Side-chain swaps in a minibinder against CbiX

An exposed leucine, set on a helix among arginines and threonines, marks the site studied here on the cobalamin biosynthesis protein CbiX from Clostridia. An 83-residue minibinder meets this surface with its first two helices. All structures and outcomes come from prediction, and no binding has been measured.

Target sequence: MKEGVILLGHGSRREEANEEIRSMAKMVQEADKEGLYEVAFLSFGTPHLADAAEVLIEKGCEKIVVVPMFLVTGNHINRDIPSRLLLQKTTYPNINFVLAKHFGAHPGIISIVQERIKEASTLI

Starting binder: NEELEEIMEMIENMFAEFLASLERGSPKKYESLFKIFMNFVYELLKEEGLEAGLSDEEVEEAFQKLKKYYSKEVDKFIAKLRQ

Structure prediction before any mutation:
Amino acid sequence: MKEGVILLGHGSRREEANEEIRSMAKMVQEADKEGLYEVAFLSFGTPHLADAAEVLIEKGCEKIVVVPMFLVTGNHINRDIPSRLLLQKTTYPNINFVLAKHFGAHPGIISIVQERIKEASTLI
Amino acid sequence: NEELEEIMEMIENMFAEFLASLERGSPKKYESLFKIFMNFVYELLKEEGLEAGLSDEEVEEAFQKLKKYYSKEVDKFIAKLRQ
């Protein structure tokens, strides 16, 4: 089963925030050069989920894993993303859409926190 | 009211995704896709609207008004696709 991944950001009117998501997606792609990765945004940014899904389907994917690029849970995880995946499943009933867990309280996140504490400098 | 503005922004963002899905997928499925969109609008209004102080009657009235509005917007979009 050919698998694609959508790295799904919230999206922001501040394009700098969207570029951070795109930079993360580039790092993910570089770490797995054979993988099929697309970025998408829920709001304020392109591509939309539907656009990213179409790209992966055109590349022959039969399974699409959506990874929410979110630190913590909330209405986007519990309401918004599932509703958008229902739109996609309705559009492409033969595609297996899977919602991965958001980041949450993952040990990798704790390592980042510790690193940022060590890097912190005098703010004022 | 700032909270109602946020509700409307969430609705508009979901509508943009609905339009993208309609354009990319199958226009023949527009009724199914529109039902999914309107169910989202209803759940959002019920949860966030009641929390923002709307009555049950105000939620229902807002829902019907939005359904009428977005039905017309979908008709315009489909007509534009046929051009």
């Amino acid at each position: 089963m050919k698998e694609g991944v959508i790295l799904l950001g919230h999206g922001s009117r501040r394009e700098e925030a969207n570029e951070e998501i795109r930079s993360m997606a580039k790092m993910v792609q570089e770490a797995d050069k054979e993988g099929l990765y697309e970025v998408a945004f829920l709001s304020f940014g392109t591509p939309h989920l539907a656009d990213a899904a179409e790209v992966l389907i055109e590349k022959g994917c039969e399974k699409i894993v959506v990874v929410p690029m979110f630190l913590v849970t909330g209405n986007h995880i519990n309401r918004d993303i599932p509703s958008r995946l229902l739109l996609q499943k309705t559009t492409y009933p033969n595609i297996n859409f899977v919602l991965a867990k958001h980041f949450g309280a993952h040990p990798g996140i704790i390592s980042i926190v510790q690193e940022r504490i060590k890097e912190a400098s005098t703010l004022i | 009211n700032e909270e109602l503005e946020e509700i409307m922004e969430m609705i508009e963002n979901m509508f943009a995704e609905f339009l993208a899905s309609l354009e990319r997928g199958s226009p023949k499925k527009y009724e199914s896709l529109f039902k999914i969109f309107m169910n989202f609008v209803y759940e959002l209004l019920k949860e966030e609207g009641l929390e923002a102080g709307l009555s049950d009657e105000e939620v229902e009235e807002a829902f019907q008004k939005l359904k009428k509005y977005y039905s017309k917007e979908v008709d315009k979009f489909i007509a534009k696709l046929r051009q």

Swaps always refer to the binder, and each variant is built on and compared with the best design so far.

1. L33F enlarges a leucine on binder helix 2 that rests against target L87 and T90. The swap is predicted to weaken the association greatly. No reliable bound arrangement emerges, which suggests that this spot has too little room for a rigid aromatic ring.

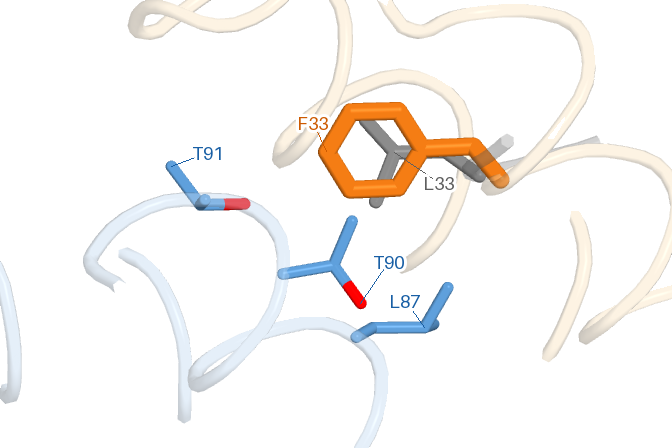
L33F beside target L87, T90 and T91, with the old side chain gray, the new one orange and target residues blue. Here and below, any dashes link polar atoms that lie close in one sampled model; the text counts only contacts that most of the models share.

2. N13R, E17W and S21F on helix 1 are combined with I36T on helix 2. Binder N13 and S21 hydrogen-bond to target S43 and Q88, respectively, and I36 lies against target L86, L87 and T90. Binder E17 pairs with target R84 and bonds to the backbone of L49 and A50. Predicted affinity falls sharply. The binder cannot be placed with confidence, and the combined loss of polar anchors and hydrophobic packing may be why.

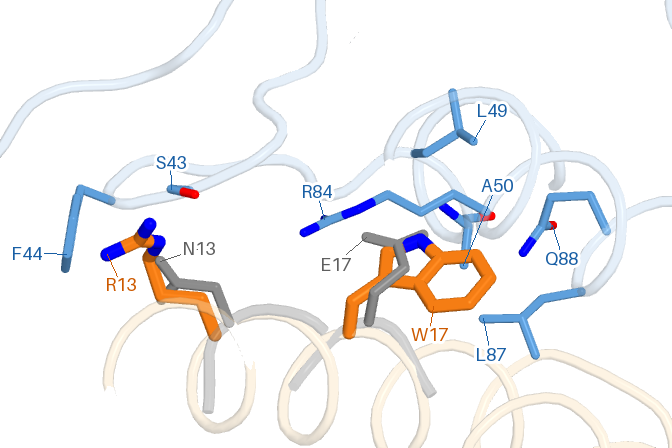
E17W and N13R laid onto the earlier pose, near target S43, F44, L49, A50 and R84.

3. G25K changes a loop glycine that grazes target T91 and Y92, while L33Q replaces the leucine against target L87 and T90. In the model, the binder appears to bind about as tightly, and neither swap is kept. K25 reaches target T91, and Q33 retains the leucine's partners. Alongside the first variant, this suggests that size matters more than polarity at position 33, although K25 could mask a cost.

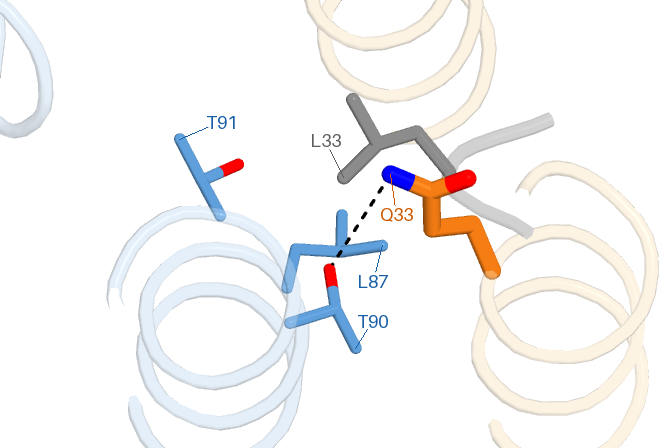
L33Q with target L87, T90 and T91.

4. E9Q neutralizes a helix 1 glutamate that forms a salt bridge with target R13 and touches F44. It is a winner for predicted binding and is carried forward. Q9 lies against target S43 and F44, while binder E6 gains a hydrogen bond to target H10 and binder N13 loses its hold on S43. The benefit may come from this end of the helix settling differently.

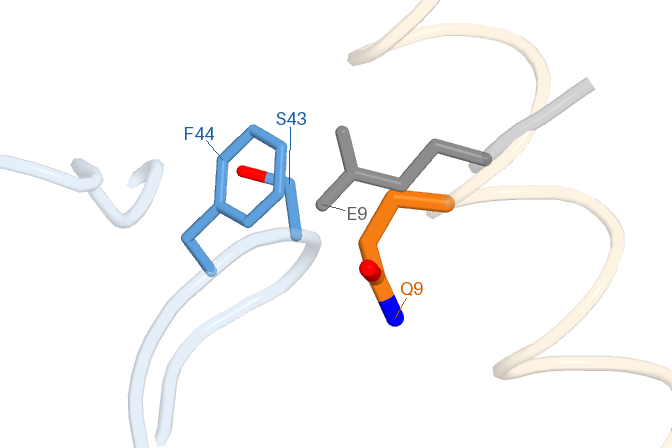
E9Q near target S43 and F44, with the old binder laid onto the new pose.

5. F40Y and E48Q alter helix 2, where F40 rests on target D80 and S83 and E48 pairs with target R79. Computed binding goes up, and both swaps are kept. Y40 preserves the ring's packing and adds a hydrogen bond to target D80, whereas Q48 makes no lasting contact. A hydroxyl donor suits the aspartate and is a plausible source of the gain, but neither swap is tested alone.

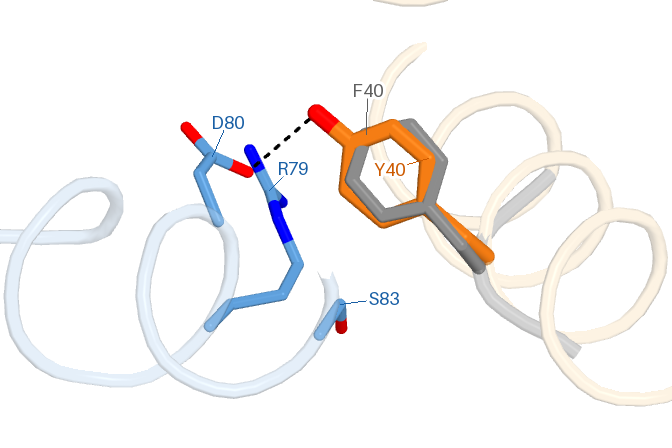
F40Y with target R79, D80 and S83.

6. E6Q removes the charge from a helix 1 residue that hydrogen-bonds to target H10 and touches H10 and F44. The predicted verdict is destabilizing for binding, and the swap is dropped. Q6 only brushes the histidine, probably because an amide is a weaker hydrogen-bond acceptor than a carboxylate.

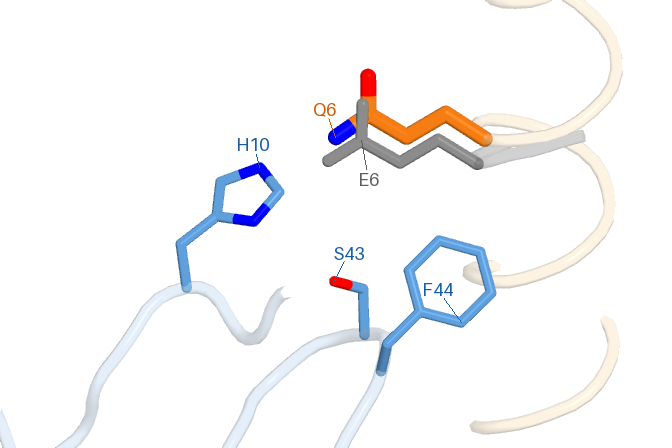
E6Q near target H10, S43 and F44.

7. E5W puts a large aromatic group on helix 1 in place of a glutamate now paired with target R13. Relative to the best design so far, it greatly weakens the modelled association. W5 lies against target R13 and F44, but the salt bridge is gone, and binder E6, Q9 and N13 lose packing on target H10, S43 and H48, respectively. The bulky ring may unsettle its neighbors.

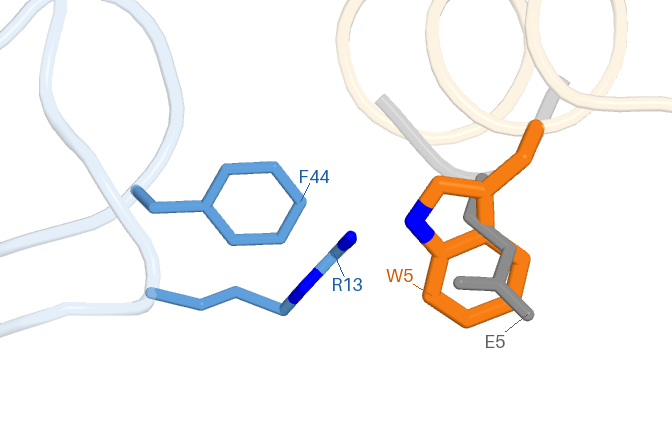
E5W with target R13 and F44.

8. M10D, N13F and A16Q on helix 1 accompany K29Q on helix 2. M10 touches target L42, S43 and D80, while N13 bonds to the backbone of target L42 and S43 and touches H48. A16 has no stable partner, and K29 bonds to the backbone of target T90 and T91. Predicted affinity rises, and all four swaps are carried forward. F13 settles on target S43 and F44, Q29 keeps the backbone bonds and adds packing on T91, and Q16 stays free. Binder E17 gains packing on target L49, R84 and L87. These gains apparently outweigh placing D10 near the like charge of target D80 and losing the links from binder E5 and E6 to target R13 and H10.

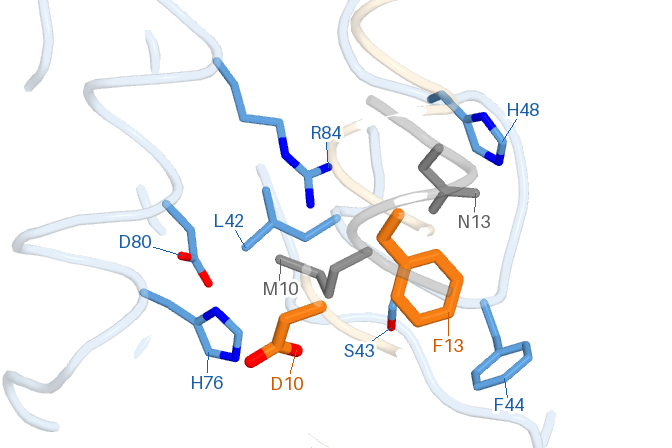
N13F and M10D among target L42, S43, F44, H48, H76, D80 and R84.

9. Q9D, M14E, R24S and Q29I span both helices. Q9 skims target R13 and F44, M14 rests on target S83, R84 and L87, and Q29 bonds to the backbone of target T90 and T91. R24 forms salt bridges with target D51 and E54. The modelled binder appears to bind far less tightly and has no dependable placement. Serine cannot replace the salt bridges, nor isoleucine the side-chain hydrogen bonds, and E14 brings charge to a packing position, so several causes are possible.

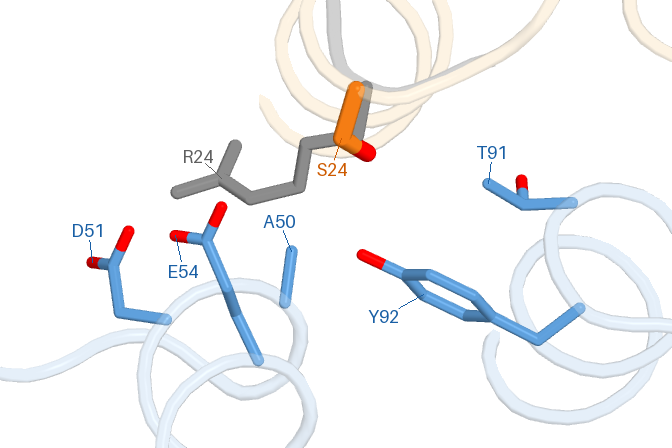
R24S laid onto the earlier pose, near target A50, D51, E54, T91 and Y92.

10. F13N restores the original asparagine where the ring lies on target S43 and F44. It is a loser for predicted binding and is not kept. N13 touches and hydrogen-bonds to target S43 but no longer reaches F44, and binder R24 slips off target A50. This single swap supports a real contribution from F13, probably through contact between the aromatic side chains.

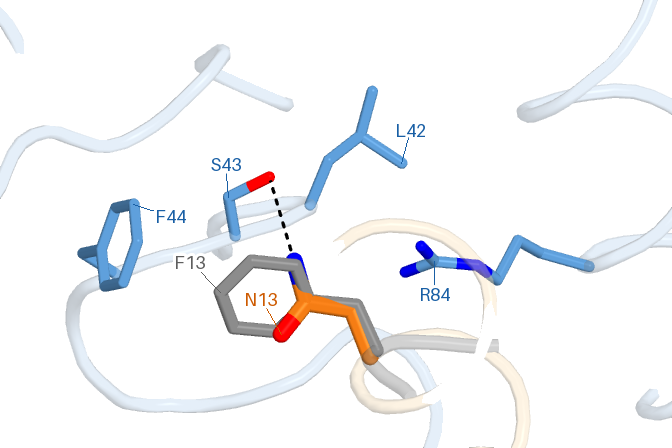
F13N near target L42, S43, F44 and R84.

11. G25A adds a methyl group to the loop residue that just reaches target T91. Computed binding is essentially flat, and glycine stays. A25 is equally marginal in its contact, consistent with a position at the rim of the interface.

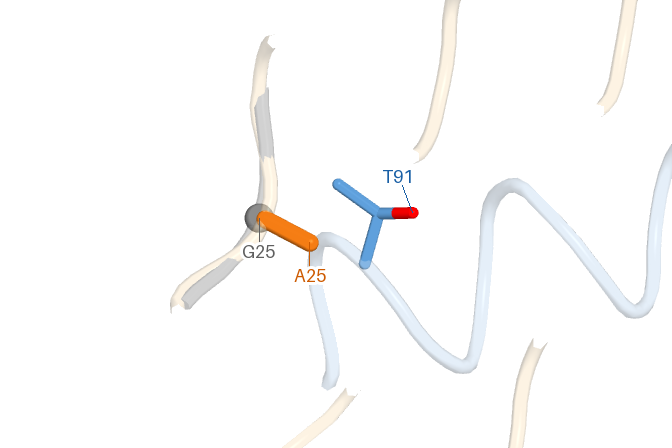
G25A beside target T91.

12. F13N is paired with R24Y, replacing both the ring on target S43 and F44 and the arginine that touches target A50 and pairs with D51 and E54. The predicted verdict is strongly destabilizing. N13 bonds to the backbone of target L42 and S43, and Y24 turns to target T91. Binder E5 and E6 regain their links to the target, but E17 loses packing and S21 loses its bond to target Q88. The drop exceeds that of F13N alone, pointing to an added cost from R24Y, likely the missing salt bridges.

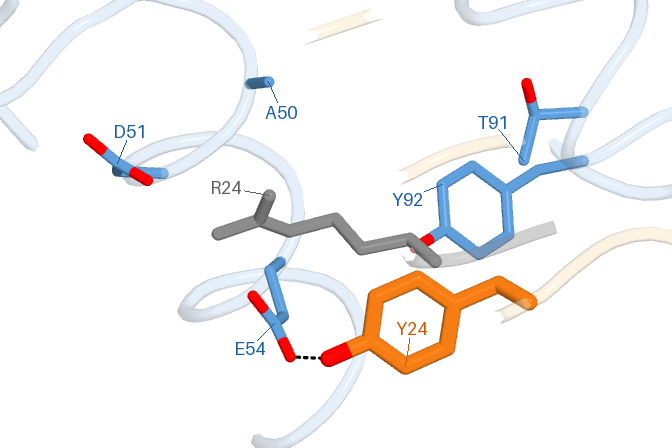
R24Y with target A50, D51, E54, T91 and Y92.

13. I36V and L44F alter helix 2, where I36 lies against target L86, L87 and T90 and L44 touches target R79. Together they are predicted to weaken the association greatly. No credible complex forms in the model. Valine may underfill the hydrophobic patch, or phenylalanine may crowd the arginine, and the two effects cannot be separated.

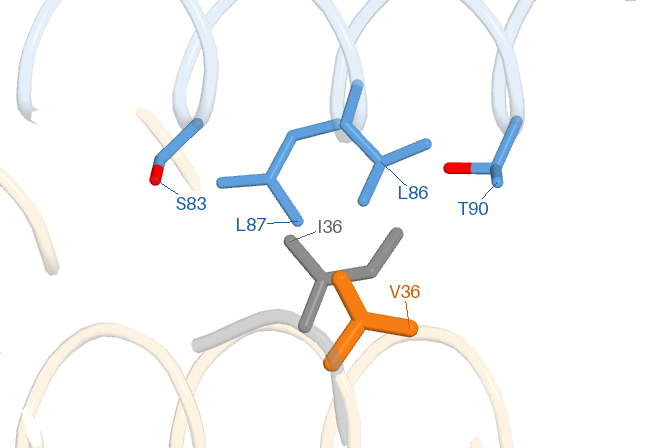
I36V near target S83, L86, L87 and T90.

14. M14G, R24Y, Q29R and Q48L are made together. M14 covers target S83, R84 and L87, R24 pairs with target D51 and E54, Q29 bonds to the backbone of target T90 and T91, and Q48 grazes target R79. Predicted affinity drops steeply. G14 scarcely reaches target R84, and L48 has no lasting partner. Y24 hydrogen-bonds to target D51 and lies against A50 and E54, while R29 keeps the T90 backbone bond and extends to target P93. These contacts seem unable to repay the lost methionine packing and salt bridges.

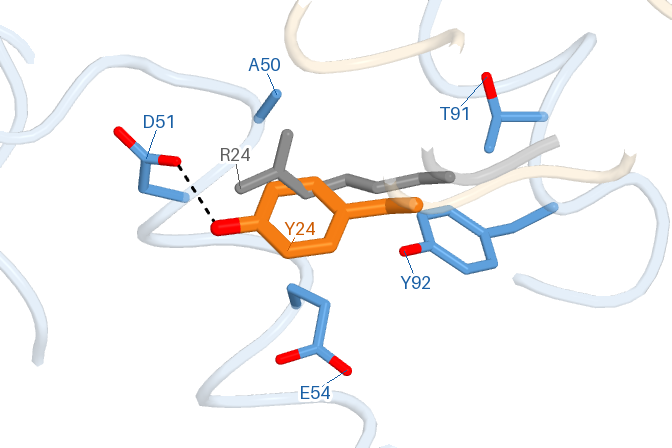
R24Y from this four-swap variant, near target A50, D51, E54, T91 and Y92.

15. F13L, M14Y and E17V on helix 1 join L44Q on helix 2. F13 rests on target S43 and F44, M14 on target S83, R84 and L87, and L44 on target R79. E17 pairs with target R84, bonds to the A50 backbone and touches L49 and L87. In the prediction, the binder appears to bind much less tightly, and its position is unresolved. Valine cannot supply the glutamate's polar bonds, and tyrosine may fit poorly where flexible methionine sat, but no one swap can be blamed.

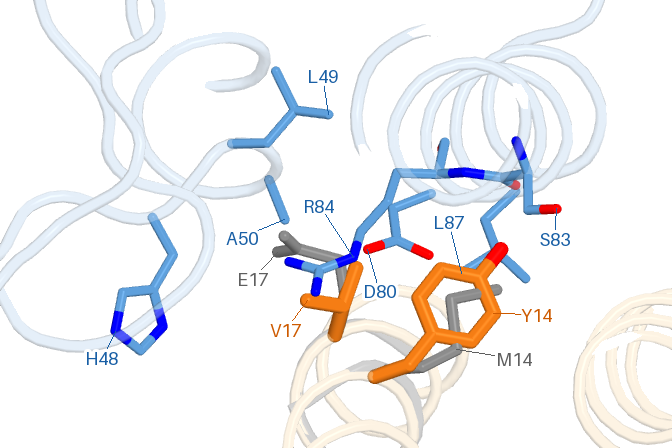
E17V and M14Y laid onto the earlier pose, near target L49, A50, S83, R84 and L87.

16. R24E reverses the charge facing target D51 and E54, and Q48K changes the residue at the fringe of target R79. The pair is a heavy loser for predicted binding. E24 sits near the like charge of target E54 and touches Y92, while K48 finds no stable partner. Binder E17 also loses its salt bridge to target R84. Repulsion at position 24 is the likeliest cause, though it is not isolated.

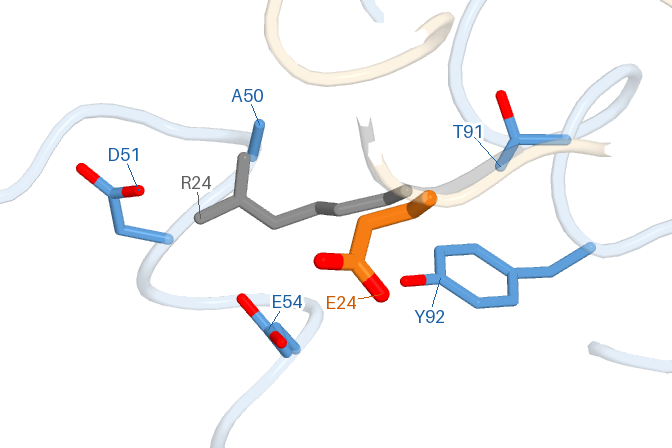
R24E with target A50, D51, E54, T91 and Y92.

17. F18L shrinks a helix 1 ring that rests on target L87, and R24Y replaces the arginine paired with target D51 and E54. Computed binding is far down, and no trustworthy pose results. The loss agrees with the other variants lacking R24, leaving the separate effect of F18L unknown.

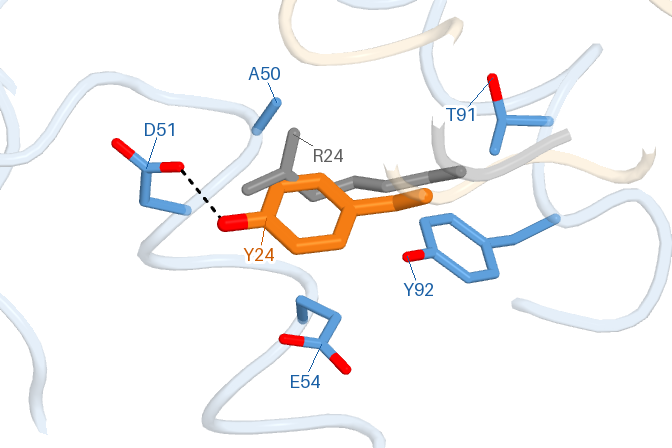
R24Y laid out beside target A50, D51, E54, T91 and Y92.

The best design overall is variant 8, which carries E9Q, M10D, N13F, A16Q, K29Q, F40Y and E48Q. It is predicted to bind far better than the starting design, with a confidently modelled interface.

Final binder: NEELEEIMQDIEFMFQEFLASLERGSPKQYESLFKIFMNYVYELLKEQGLEAGLSDEEVEEAFQKLKKYYSKEVDKFIAKLRQ

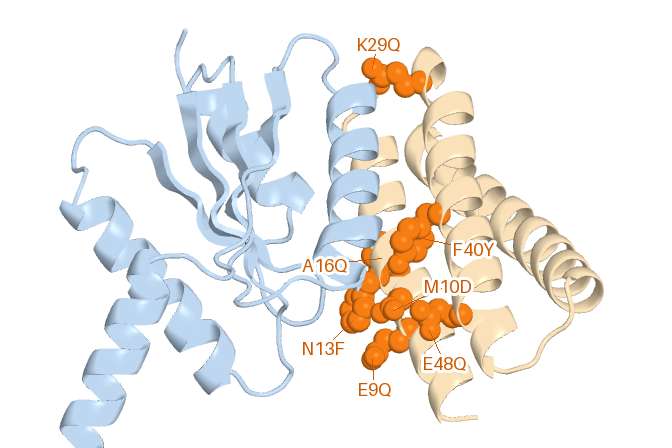
The final complex, with the target pale blue, the binder pale orange and side chains that differ from the start as orange spheres.

The predictions favor a hydrophobic center around target L87, covered by binder M14, F18, L33 and I36. Fit seems important here: position 33 rejects phenylalanine, yet tolerates glutamine in the company of G25K. Farther along the site, phenylalanine is preferred to asparagine at binder position 13, against target S43 and F44.

Around that center, the favored designs match the target's polar groups. Binder R24 faces target D51 and E54, binder E17 engages target R84 and the A50 backbone, and binder L44 and E47 meet target R79. Binder S21, Q29 and Y40 hydrogen-bond to target Q88, the T90 and T91 backbone, and D80, respectively. Glutamine is favored over glutamate at position 9, while position 25 seems permissive. D10 is retained without evidence that it helps.

The predictions argue against removing or reversing the charge at position 24, or replacing M14, E17 or I36, although these changes only occur in combination with others. They also disfavor tryptophan at position 5 and glutamine at position 6, at least while the glutamates there engage target R13 and H10.